# Reading an antibody interface on an anti-sigma factor antagonist

The target is an anti-sigma factor antagonist from an Acidobacteriota bacterium, and the sequence shown may be one domain of it. Proteins of this family help control transcription by binding anti-sigma factors. The binder is an antibody Fv, with one heavy and one light variable domain.

Target sequence: MARRHTRLTPKLRGNSVPLSLTACAVGSVTIIRCSGRIVTGAEADGLRRHVSTLLPDCRDIVLHLGSVAFIDSTGMGTLARLLTSARRCGGDVKLCNVTGEILKVLHITRLNTLFQIHESEEAAVSSFSQGMPGRRVARV

Starting binder, heavy then light: VH: DVQLQESGPGLVKPSQSLSLTCSVTGYSLTSNAFWSWIRQFPGNKLEWMGYIDFDGYTDFNPSLKSRFSITRDTSKNQFFLKLNSVTTEDTATYYCTRAIQGRGSMDFWGQGTSVTVSS VL: DIQLTQTTSSLSASLGDRVTISCRASQDVLLFLNWYQQKPDGTVKLLIYYSDRLHSGVPSRFTASGSGRDYSLAISNLEQEDIATYFCQQILYSPDTFGGGTKLEIK

The two are predicted to dock like this:
């Protein structure tokens, strides 16, 4: 059963959507599906804490970013630190389903060069077992 | 198997444009890699100039971005640098490099080509 | 820009020696640090990536370590072919930056 939906309390107007994480495993690979915003505060801390509970045992991680609307500078720093932590354990953090808006932010910060970025969860998962060549389809 | 080779003029006059070619064999420019230009000044200082990636996206060192561009021809498996309005401070050895996506390290370098900017 | 300082610009050592080359970053680079060897003829090769990972084909007498701002490359059992200049590079922050280099000579 997927994780329960997290409900926001209405304190601020607009797009104060928290980060929701749903995790599943495919073999030794953990997929974390992210929805909402990866920003300063409970959102970035929550992602960091969730991944820290996986390491070092579950060190092959896929972050699905397809439902992420925004990542700020703290969120980008969090992604870089997660990558370092997994690689220190002998694993990796790979990204999939990166939208055009999030890809632009990755380019600005140069994190696009440090992560493997895959079109789908299936491609990202397969890359852990065989060093799958990075084939790109047209960007969205 | 992967080889990179720089080519272009060794001498350019101030205020003109510098154009260099990197010819790549053994790996497609459209495979998952980043194709960079690095230059080395007299006195050994290395400077990253910028890259073009496998999808044609470019990023440049802010110190150069108004003067500098990278383009490619995927049918010839070549990428190019163009540096406008050169001065004697652009005298350097120019290298082209490959980095695999996900690593960021430059695992193949060309042999370098010396460029002198002099009147 | 992130400054990488290699405080030793030149080293002289004997065959068979062990040497250590240091690189200090102006801020934490989270292990995103590489080491390169530049031979006297200008040829450049990758030695170490991700702070301490040995690149394919590089002899095991090359080792590296570090974290945060402080990184080092060690060369054991020096050989004639190790005459070169060694550069560190950080790749976390744009633009990529390199250390000033450490030239190794065999006496």
């Amino acid at each position: 059963m997927a994780r329960r939906h997290t409900r926001l309390t209405p304190k601020l107007r607009g797009n104060s959507v928290p980060l929701s994480l749903t995790a599943c495993a495919v073999g030794s690979v953990t997929i974390i599906r992210c929805s909402g915003r990866i920003v300063t505060g409970a959102e970035a801390d929550g992602l960091r804490r969730h991944v820290s509970t996986l390491l070092p045992d579950c060190r092959d991680i896929v972050l699905h970013l397809g439902s992420v609307a925004f990542i700020d500078s703290t969120g980008m720093g969090t992604l870089a630190r997660l990558l370092t932590s997994a690689r220190r354990c002998g694993g990796d953090v790979k990204l999939c389903n990166v939208t055009g808006e999030i890809l632009k932010v990755l380019h600005i910060t140069r994190l696009n060069t440090l992560f493997q970025i895959h079109e789908s969860e299936e491609a990202a998962v397969s890359s852990f077992s065989q060093g799958m060549p990075g084939r790109r389809v047209a960007r969205v | 198997d992967v080889q990179l080779q720089e080519s272009g003029p060794g001498l350019v006059k101030p205020s003109q444009s510098l154009s260099l070619t990197c010819s790549v064999t053994g790996y497609s420019l459209t495979s998952n890699a980043f194709w960079s230009w690095i230059r080395q000044f007299p006195g050994n200082k290395l400077e990253w100039m910028g890259y073009i990636d496998f999808d044609g996206y470019t990023d440049f060192n802010p110190s150069l971005k108004s003067r500098f561009s990278i383009t490619r021809d995927t049918s010839k498996n070549q990428f190019f640098l163009k540096l406008n309005s050169v001065t004697t401070e652009d005298t350097a050895t120019y290298y082209c490099t490959r980095a695999i996506q996900g690593r960021g390290s430059m695992d193949f370098w060309g042999q370098g080509t010396s460029v002198t900017v002099s009147s | 820009d992130i400054q990488l300082t290699q405080t030793t610009s030149s080293l002289s050592a004997s065959l068979g020696d062990r040497v250590t080359i240091s690189c200090r970053a102006s801020q934490d680079v989270l292990l995103f640090l590489n080491w390169y060897q530049q031979k006297p003829d200008g040829t450049v090769k990758l030695l170490i990536y991700y702070s301490d990972r040995l690149h394919s084909g590089v002899p095991s007498r090359f080792t590296a370590s570090g974290s945060g701002r402080d990184y080092s490359l060690a060369i054991s059992n020096l050989e004639q072919e190790d005459i070169a200049t060694y550069f560190c590079q950080q790749i976390l922050y744009s633009p990529d930056t390199f250390g000033g280099g450490t030239k190794l000579e065999i006496k």

Residues are numbered sequentially along each chain. No experiment has tested anything described here: the structures and the outcomes alike are computed.

The modelled site has two main parts. One is a helical stretch around target A80 to G90, which includes R81, R87 and R88. The other runs from target H107 to I117 and holds R110, N112, T113 and L114. The surface is therefore rich in positive charge, with greasy patches at L83 and L114. Each step below changes the parent, meaning the best design so far.

## Step 1: heavy Y51W

Heavy Y51 sits in CDR-H2. Classify the Y51W variant as affinity-enhancing, affinity-reducing or neutral toward the target.

Prediction: affinity-reducing. In the parent, heavy Y51 packs on target R110 and T113 and hydrogen-bonds to N112. W51 keeps R110 and adds H107, but loses T113 and the bond to N112. The pose shifts, and new contacts elsewhere do not make up the difference. A likely reason is that tryptophan, though larger, does not replace tyrosine's polar contact here. The parent stays as it was.

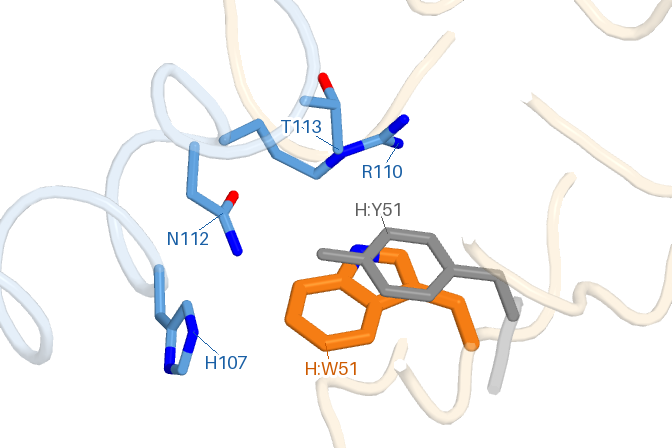
Close-up of heavy Y51W with target H107, R110, N112 and T113; the old side chain is gray, the new one orange and the target's residues blue. Each close-up shows one of several predicted models, with close polar atoms joined by dashes; only those that persist from model to model count as bonds in the text.

## Step 2: heavy F54D + heavy G102R + light D96S

These positions lie in CDR-H2, CDR-H3 and CDR-L3. What happens to affinity for the target when all three substitutions are introduced together?

Prediction: affinity falls, and by a large margin. In the parent, heavy F54 packs on target R136, heavy G102 makes backbone hydrogen bonds with R87 and T113, and light D96 forms a salt bridge with R110. The triple variant gives no reliable placement, so its new contacts cannot be read. Bringing a bulky, positive arginine to a spot beside target R87 may be part of the problem, but the three changes cannot be separated. None is carried forward.

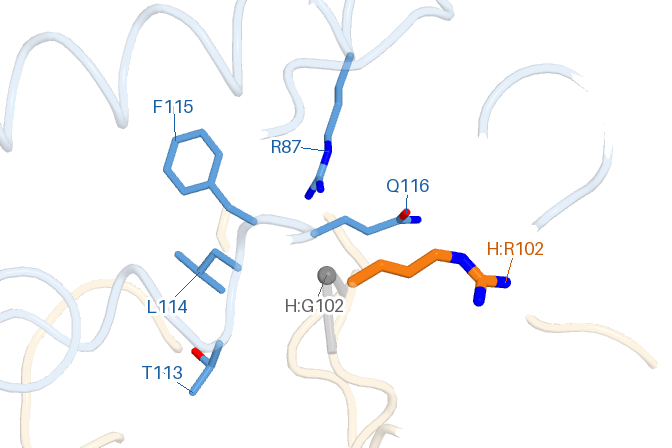
Close-up of heavy G102R, laid onto the earlier design's pose, with target R87, T113, L114, F115 and Q116.

## Step 3: heavy S105A + light L31E

Heavy S105 is in CDR-H3 and light L31 in CDR-L1. True or false: this pair would cost the binder some of its binding to the target.

Prediction: false; the pair gains binding. Light L31 packs only on target T84, whereas E31 packs on T84 and R88 and forms a salt bridge with R88. Heavy position 105 has no steady contact before or after, while heavy F34 gains packing on N112. The contacts point to light E31, whose negative charge suits an arginine, though the pair was never split. Both substitutions join the parent.

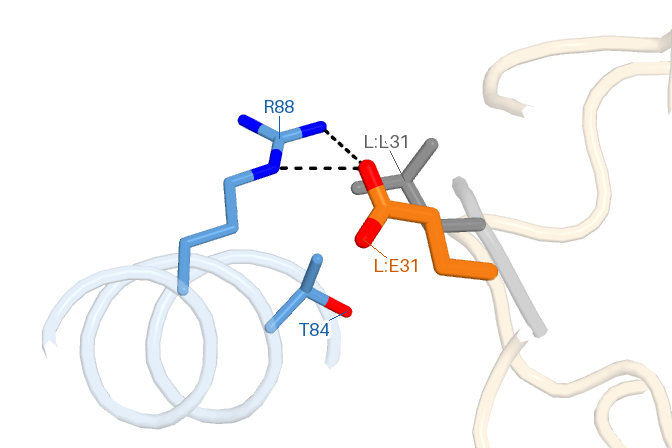
Close-up of light L31E with target T84 and R88.

## Step 4: heavy G102A + light L92I

Heavy G102 returns, now with the smallest possible side chain added, alongside a swap of similar greasy residues in CDR-L3. I'm tempted to drop this pair from the panel. Would that mean missing a better binder?

Prediction: no, drop it; binding declines sharply. Heavy A102 keeps its backbone hydrogen bond to target R87 and packs on L114, but loses the backbone pairing with T113. Light I92 packs on L114, where L92 made only marginal contacts. The antibody also settles in a different pose. Even one extra methyl group at heavy 102 may be too much for so close an approach, although light L92I could share the blame. The parent is unchanged.

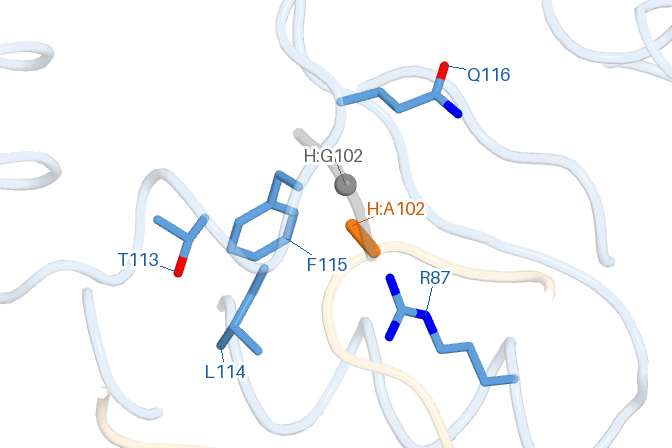
Close-up of heavy G102A with target R87, T113, L114, F115 and Q116.

## Step 5: light Y50D

Light Y50 is in CDR-L2. Would the Y50D variant bind the target weaker than the parent, or stronger?

Prediction: stronger, most likely. Light Y50 packs on target R87 and hydrogen-bonds to it; D50 replaces both contacts with a salt bridge to the same residue. The plausible reason is charge, since a negative side chain now faces a positive one. As the only change in this step, it earns the predicted gain, and D50 joins the parent.

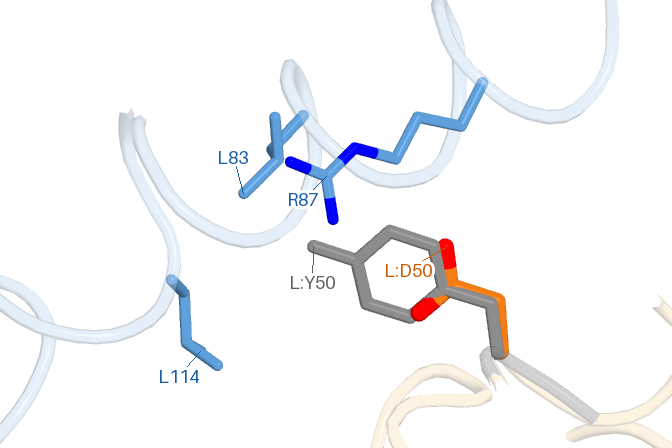
Close-up of light Y50D with target L83, R87 and L114.

## Step 6: heavy Y57F + light D50F + light D96V

The changes fall in CDR-H2, CDR-L2 and CDR-L3, and two of them remove a negative charge. Classify the triple variant as affinity-enhancing, affinity-reducing or neutral toward the target.

Prediction: affinity-enhancing. Heavy F57 packs on target H107, just as Y57 did. Light F50 gives up the salt bridge with R87 but packs on both T84 and R87. Light V96 swaps its salt bridge with R110 for packing on the same residue. The pose shifts: light I91 gains a backbone hydrogen bond to R110, while heavy Y51 loses its packing there. Perhaps greasy contact against the uncharged parts of the arginines repays the lost charge pairs, but the three effects remain tangled. All three join the parent.

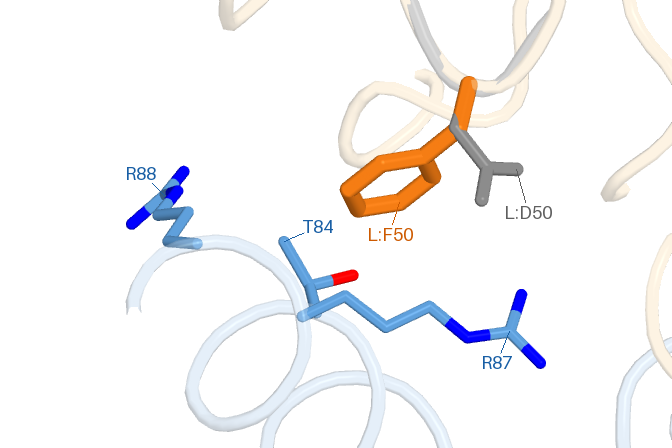
Close-up of light D50F with target T84, R87 and R88.

## Step 7: heavy Q101Y

Heavy Q101 is in CDR-H3, next to G102. What happens to affinity for the target when Q101Y is introduced into the binder?

Prediction: affinity falls heavily. The side chain of heavy Q101 hydrogen-bonds to the backbone of target N112 and packs on I117. Y101 bonds instead to the backbone of I117 and packs on Q116. Around it, heavy F34 loses N112, heavy G102 loses its backbone pairing with T113, and light I91 loses its backbone bond to R110. The larger aromatic ring probably does not fit without disturbing its neighbors. Q101 stays.

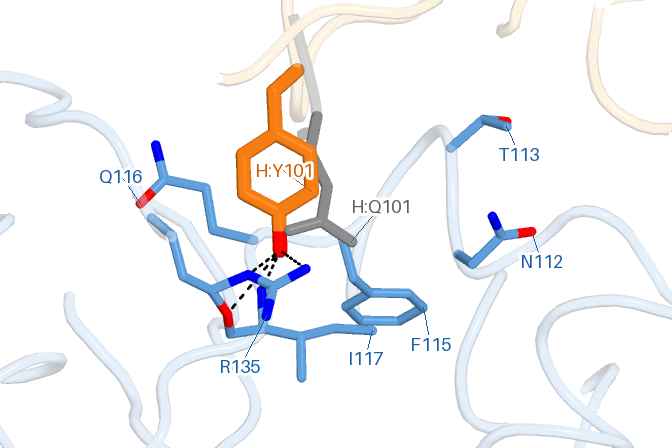
Close-up of heavy Q101Y with target N112, T113, F115, Q116, I117 and R135.

## Step 8: heavy D53W + light Y93F

Heavy D53 is in CDR-H2 and light Y93 in CDR-L3. True or false: this pair would cost the binder some of its binding to the target.

Prediction: true, binding is lost. Heavy D53 has only a slight contact with target H107, while W53 packs on L103, H107, N112 and I117. Light 93 touches R110 only lightly either way. Heavy Q101 gains a bond to the backbone of F115, but heavy F34 loses N112 and light I91 loses its backbone bond to R110. The bulky tryptophan may win its contacts at the expense of others, though the pair was not separated. The parent stands.

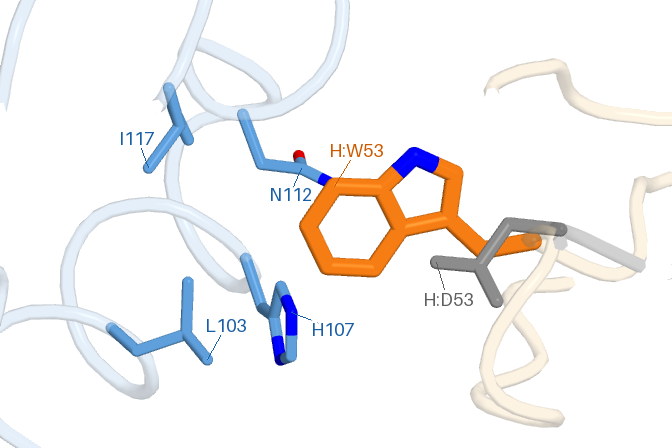
Close-up of heavy D53W with target L103, H107, N112 and I117.

## Step 9: heavy I100L + light V29I + light F50Y

Two conservative swaps, in CDR-H3 and CDR-L1, accompany the return of tyrosine at light 50. I'm tempted to drop this triple from the panel. Would that mean missing a better binder?

Prediction: no, drop it; binding declines. Light Y50 hydrogen-bonds to target R87 and packs on it, but loses the T84 packing that F50 had. Light E31 also loses its packing on R88. Heavy 100 stays marginal against T113, and light 29 has no steady contact before or after. New light-chain contacts reach target R136 and V137 without rescuing the result. The more polar ring at light 50 is a reasonable suspect, not a proven one. Nothing is carried forward.

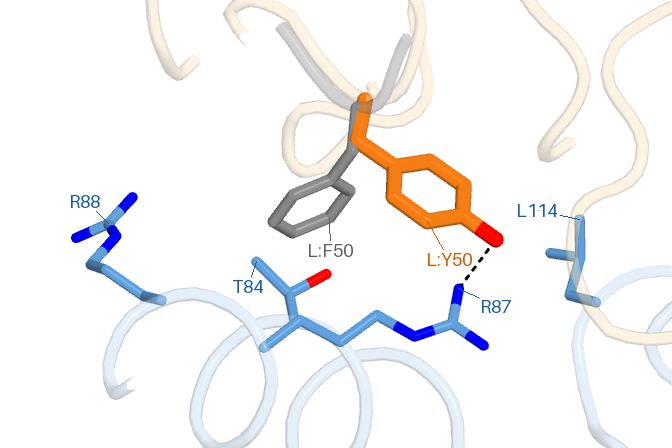
Close-up of light F50Y with target T84, R87, R88 and L114.

## Step 10: heavy F57G + heavy G104Q + light Y93H

These substitutions remove a ring in CDR-H2, add a side chain in CDR-H3 and alter CDR-L3. Would the triple variant bind the target weaker than the parent, or stronger?

Prediction: weaker, most likely, and by a wide margin. Heavy F57 packs on target H107, and G57 leaves that contact empty. Heavy Q104 packs on T113, which G104 met only marginally, and light H93 loses a faint touch on R110. Heavy D59 gains a salt bridge with R110, while heavy F34 loses N112. Losing the aromatic side chain at heavy 57 offers one likely reason, but the other two changes may contribute. The parent holds.

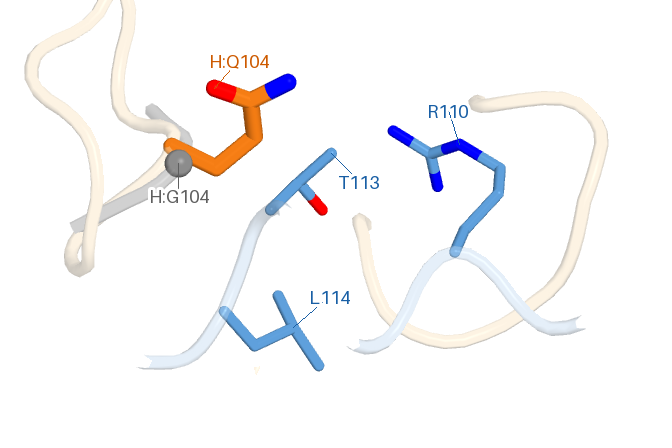
Close-up of heavy G104Q with target R110, T113 and L114.

## Step 11: heavy F57Y

This substitution puts back the starting residue at heavy 57, alone. Classify the F57Y variant as affinity-enhancing, affinity-reducing or neutral toward the target.

Prediction: neutral. Both F57 and Y57 pack on target H107, and the only other change noted is light R53 coming near the like-charged R136. An aromatic ring seems to be what matters here, with or without the hydroxyl. With no gain to bank, the parent keeps F57.

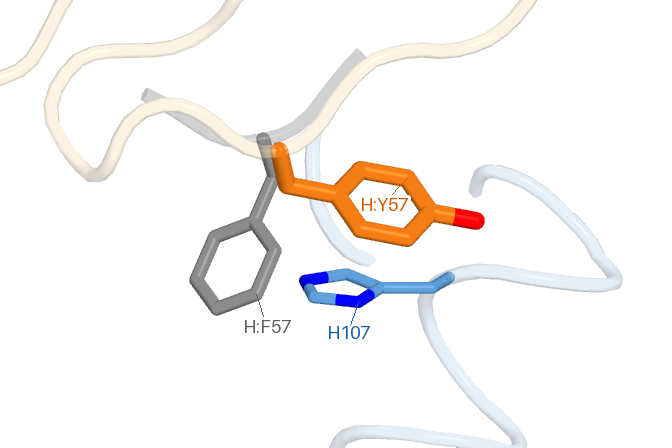
Close-up of heavy F57Y with target H107.

## Step 12: light I91T

Light I91 is in CDR-L3. What happens to affinity for the target when I91T is introduced into the binder?

Prediction: affinity falls. T91 keeps the backbone hydrogen bond to target R110 but loses the side-chain packing on L114. New contacts by light L54 and T63 with target R135 and V137 do not compensate. Threonine is smaller and more polar than isoleucine, so it probably suits greasy L114 less well. I91 stays.

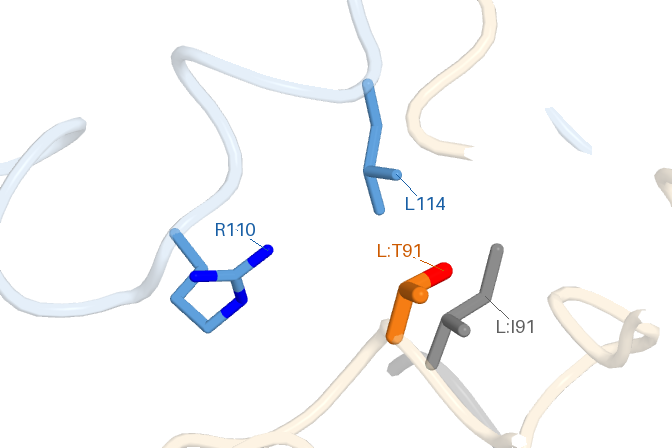
Close-up of light I91T with target R110 and L114.

## Step 13: heavy F57Y + light F50Y

Both aromatic positions regain their starting tyrosines. True or false: this pair would cost the binder some of its binding to the target.

Prediction: true, binding is lost. Heavy 57 still packs on target H107. Light Y50 gains a hydrogen bond to R87 but loses T84, and the pose shifts, with light Y49 now bonding to the backbone of P133. Since heavy F57Y alone is predicted neutral, suspicion falls on light F50Y, where the added polarity may not repay the lost packing. The parent is unchanged.

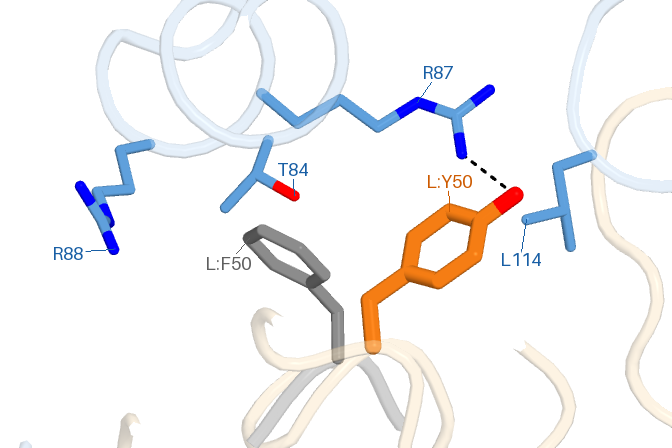
Close-up of light F50Y with target T84, R87, R88 and L114.

## Step 14: light E31Q

This substitution removes the negative charge at light 31 but keeps a similar size and shape. I'm tempted to drop it from the panel. Would that mean missing a better binder?

Prediction: no, it binds about the same. Light E31 packs on target T84 and R88 and forms a salt bridge with R88. Q31 keeps the R88 packing and replaces the salt bridge with a hydrogen bond, losing T84. A polar partner for R88 may be enough, charged or not. The parent keeps E31.

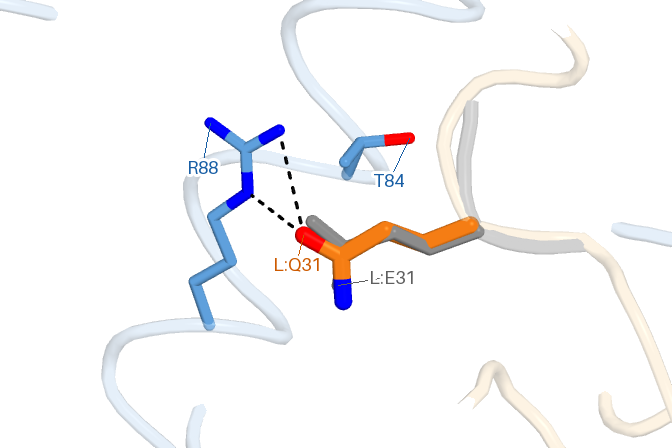
Close-up of light E31Q with target T84 and R88.

## What this target wants from a binder

The overall best is the parent formed at step 6. It carries heavy Y57F and S105A with light L31E, Y50F and D96V, and is predicted to bind far better than the start.

Final binder, heavy then light: VH: DVQLQESGPGLVKPSQSLSLTCSVTGYSLTSNAFWSWIRQFPGNKLEWMGYIDFDGFTDFNPSLKSRFSITRDTSKNQFFLKLNSVTTEDTATYYCTRAIQGRGAMDFWGQGTSVTVSS VL: DIQLTQTTSSLSASLGDRVTISCRASQDVLEFLNWYQQKPDGTVKLLIYFSDRLHSGVPSRFTASGSGRDYSLAISNLEQEDIATYFCQQILYSPVTFGGGTKLEIK

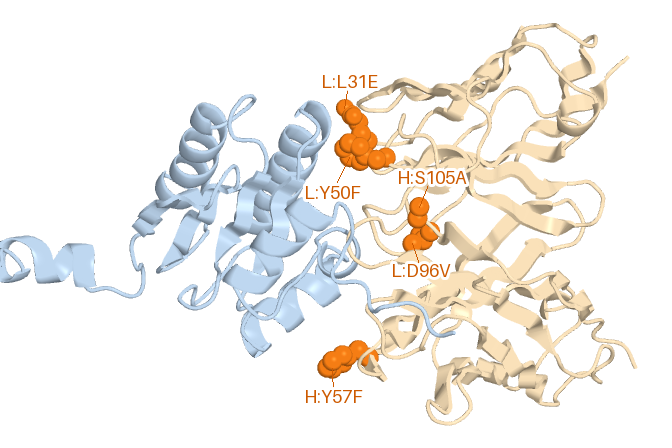
The whole final complex, with the target pale blue, the binder pale orange and the side chains that differ from the start shown as orange spheres.

On the heavy chain, the predictions favor keeping glycine at 102, where both variants tried fare far worse, albeit in company with other changes. They favor glutamine at 101, which reaches the backbone of target N112, and tyrosine over tryptophan at 51. Position 57 wants an aromatic ring against target H107; phenylalanine and tyrosine serve equally well.

On the light chain, position 31 suits a polar side chain facing target R88, either glutamate or glutamine. At 50, aspartate is predicted to beat tyrosine, and phenylalanine looks better still, though it was never tested alone against aspartate. Position 91 wants a greasy side chain against target L114. Valine at 96 is acceptable in the best design, but its own share of the gain is unknown.

Above all, the predictions warn against judging a substitution by its new contacts alone. Bulk at heavy 101, and perhaps at heavy 53, gains local contacts while others nearby are lost. Nor is every target arginine best met with a negative charge: packing against it can serve as well.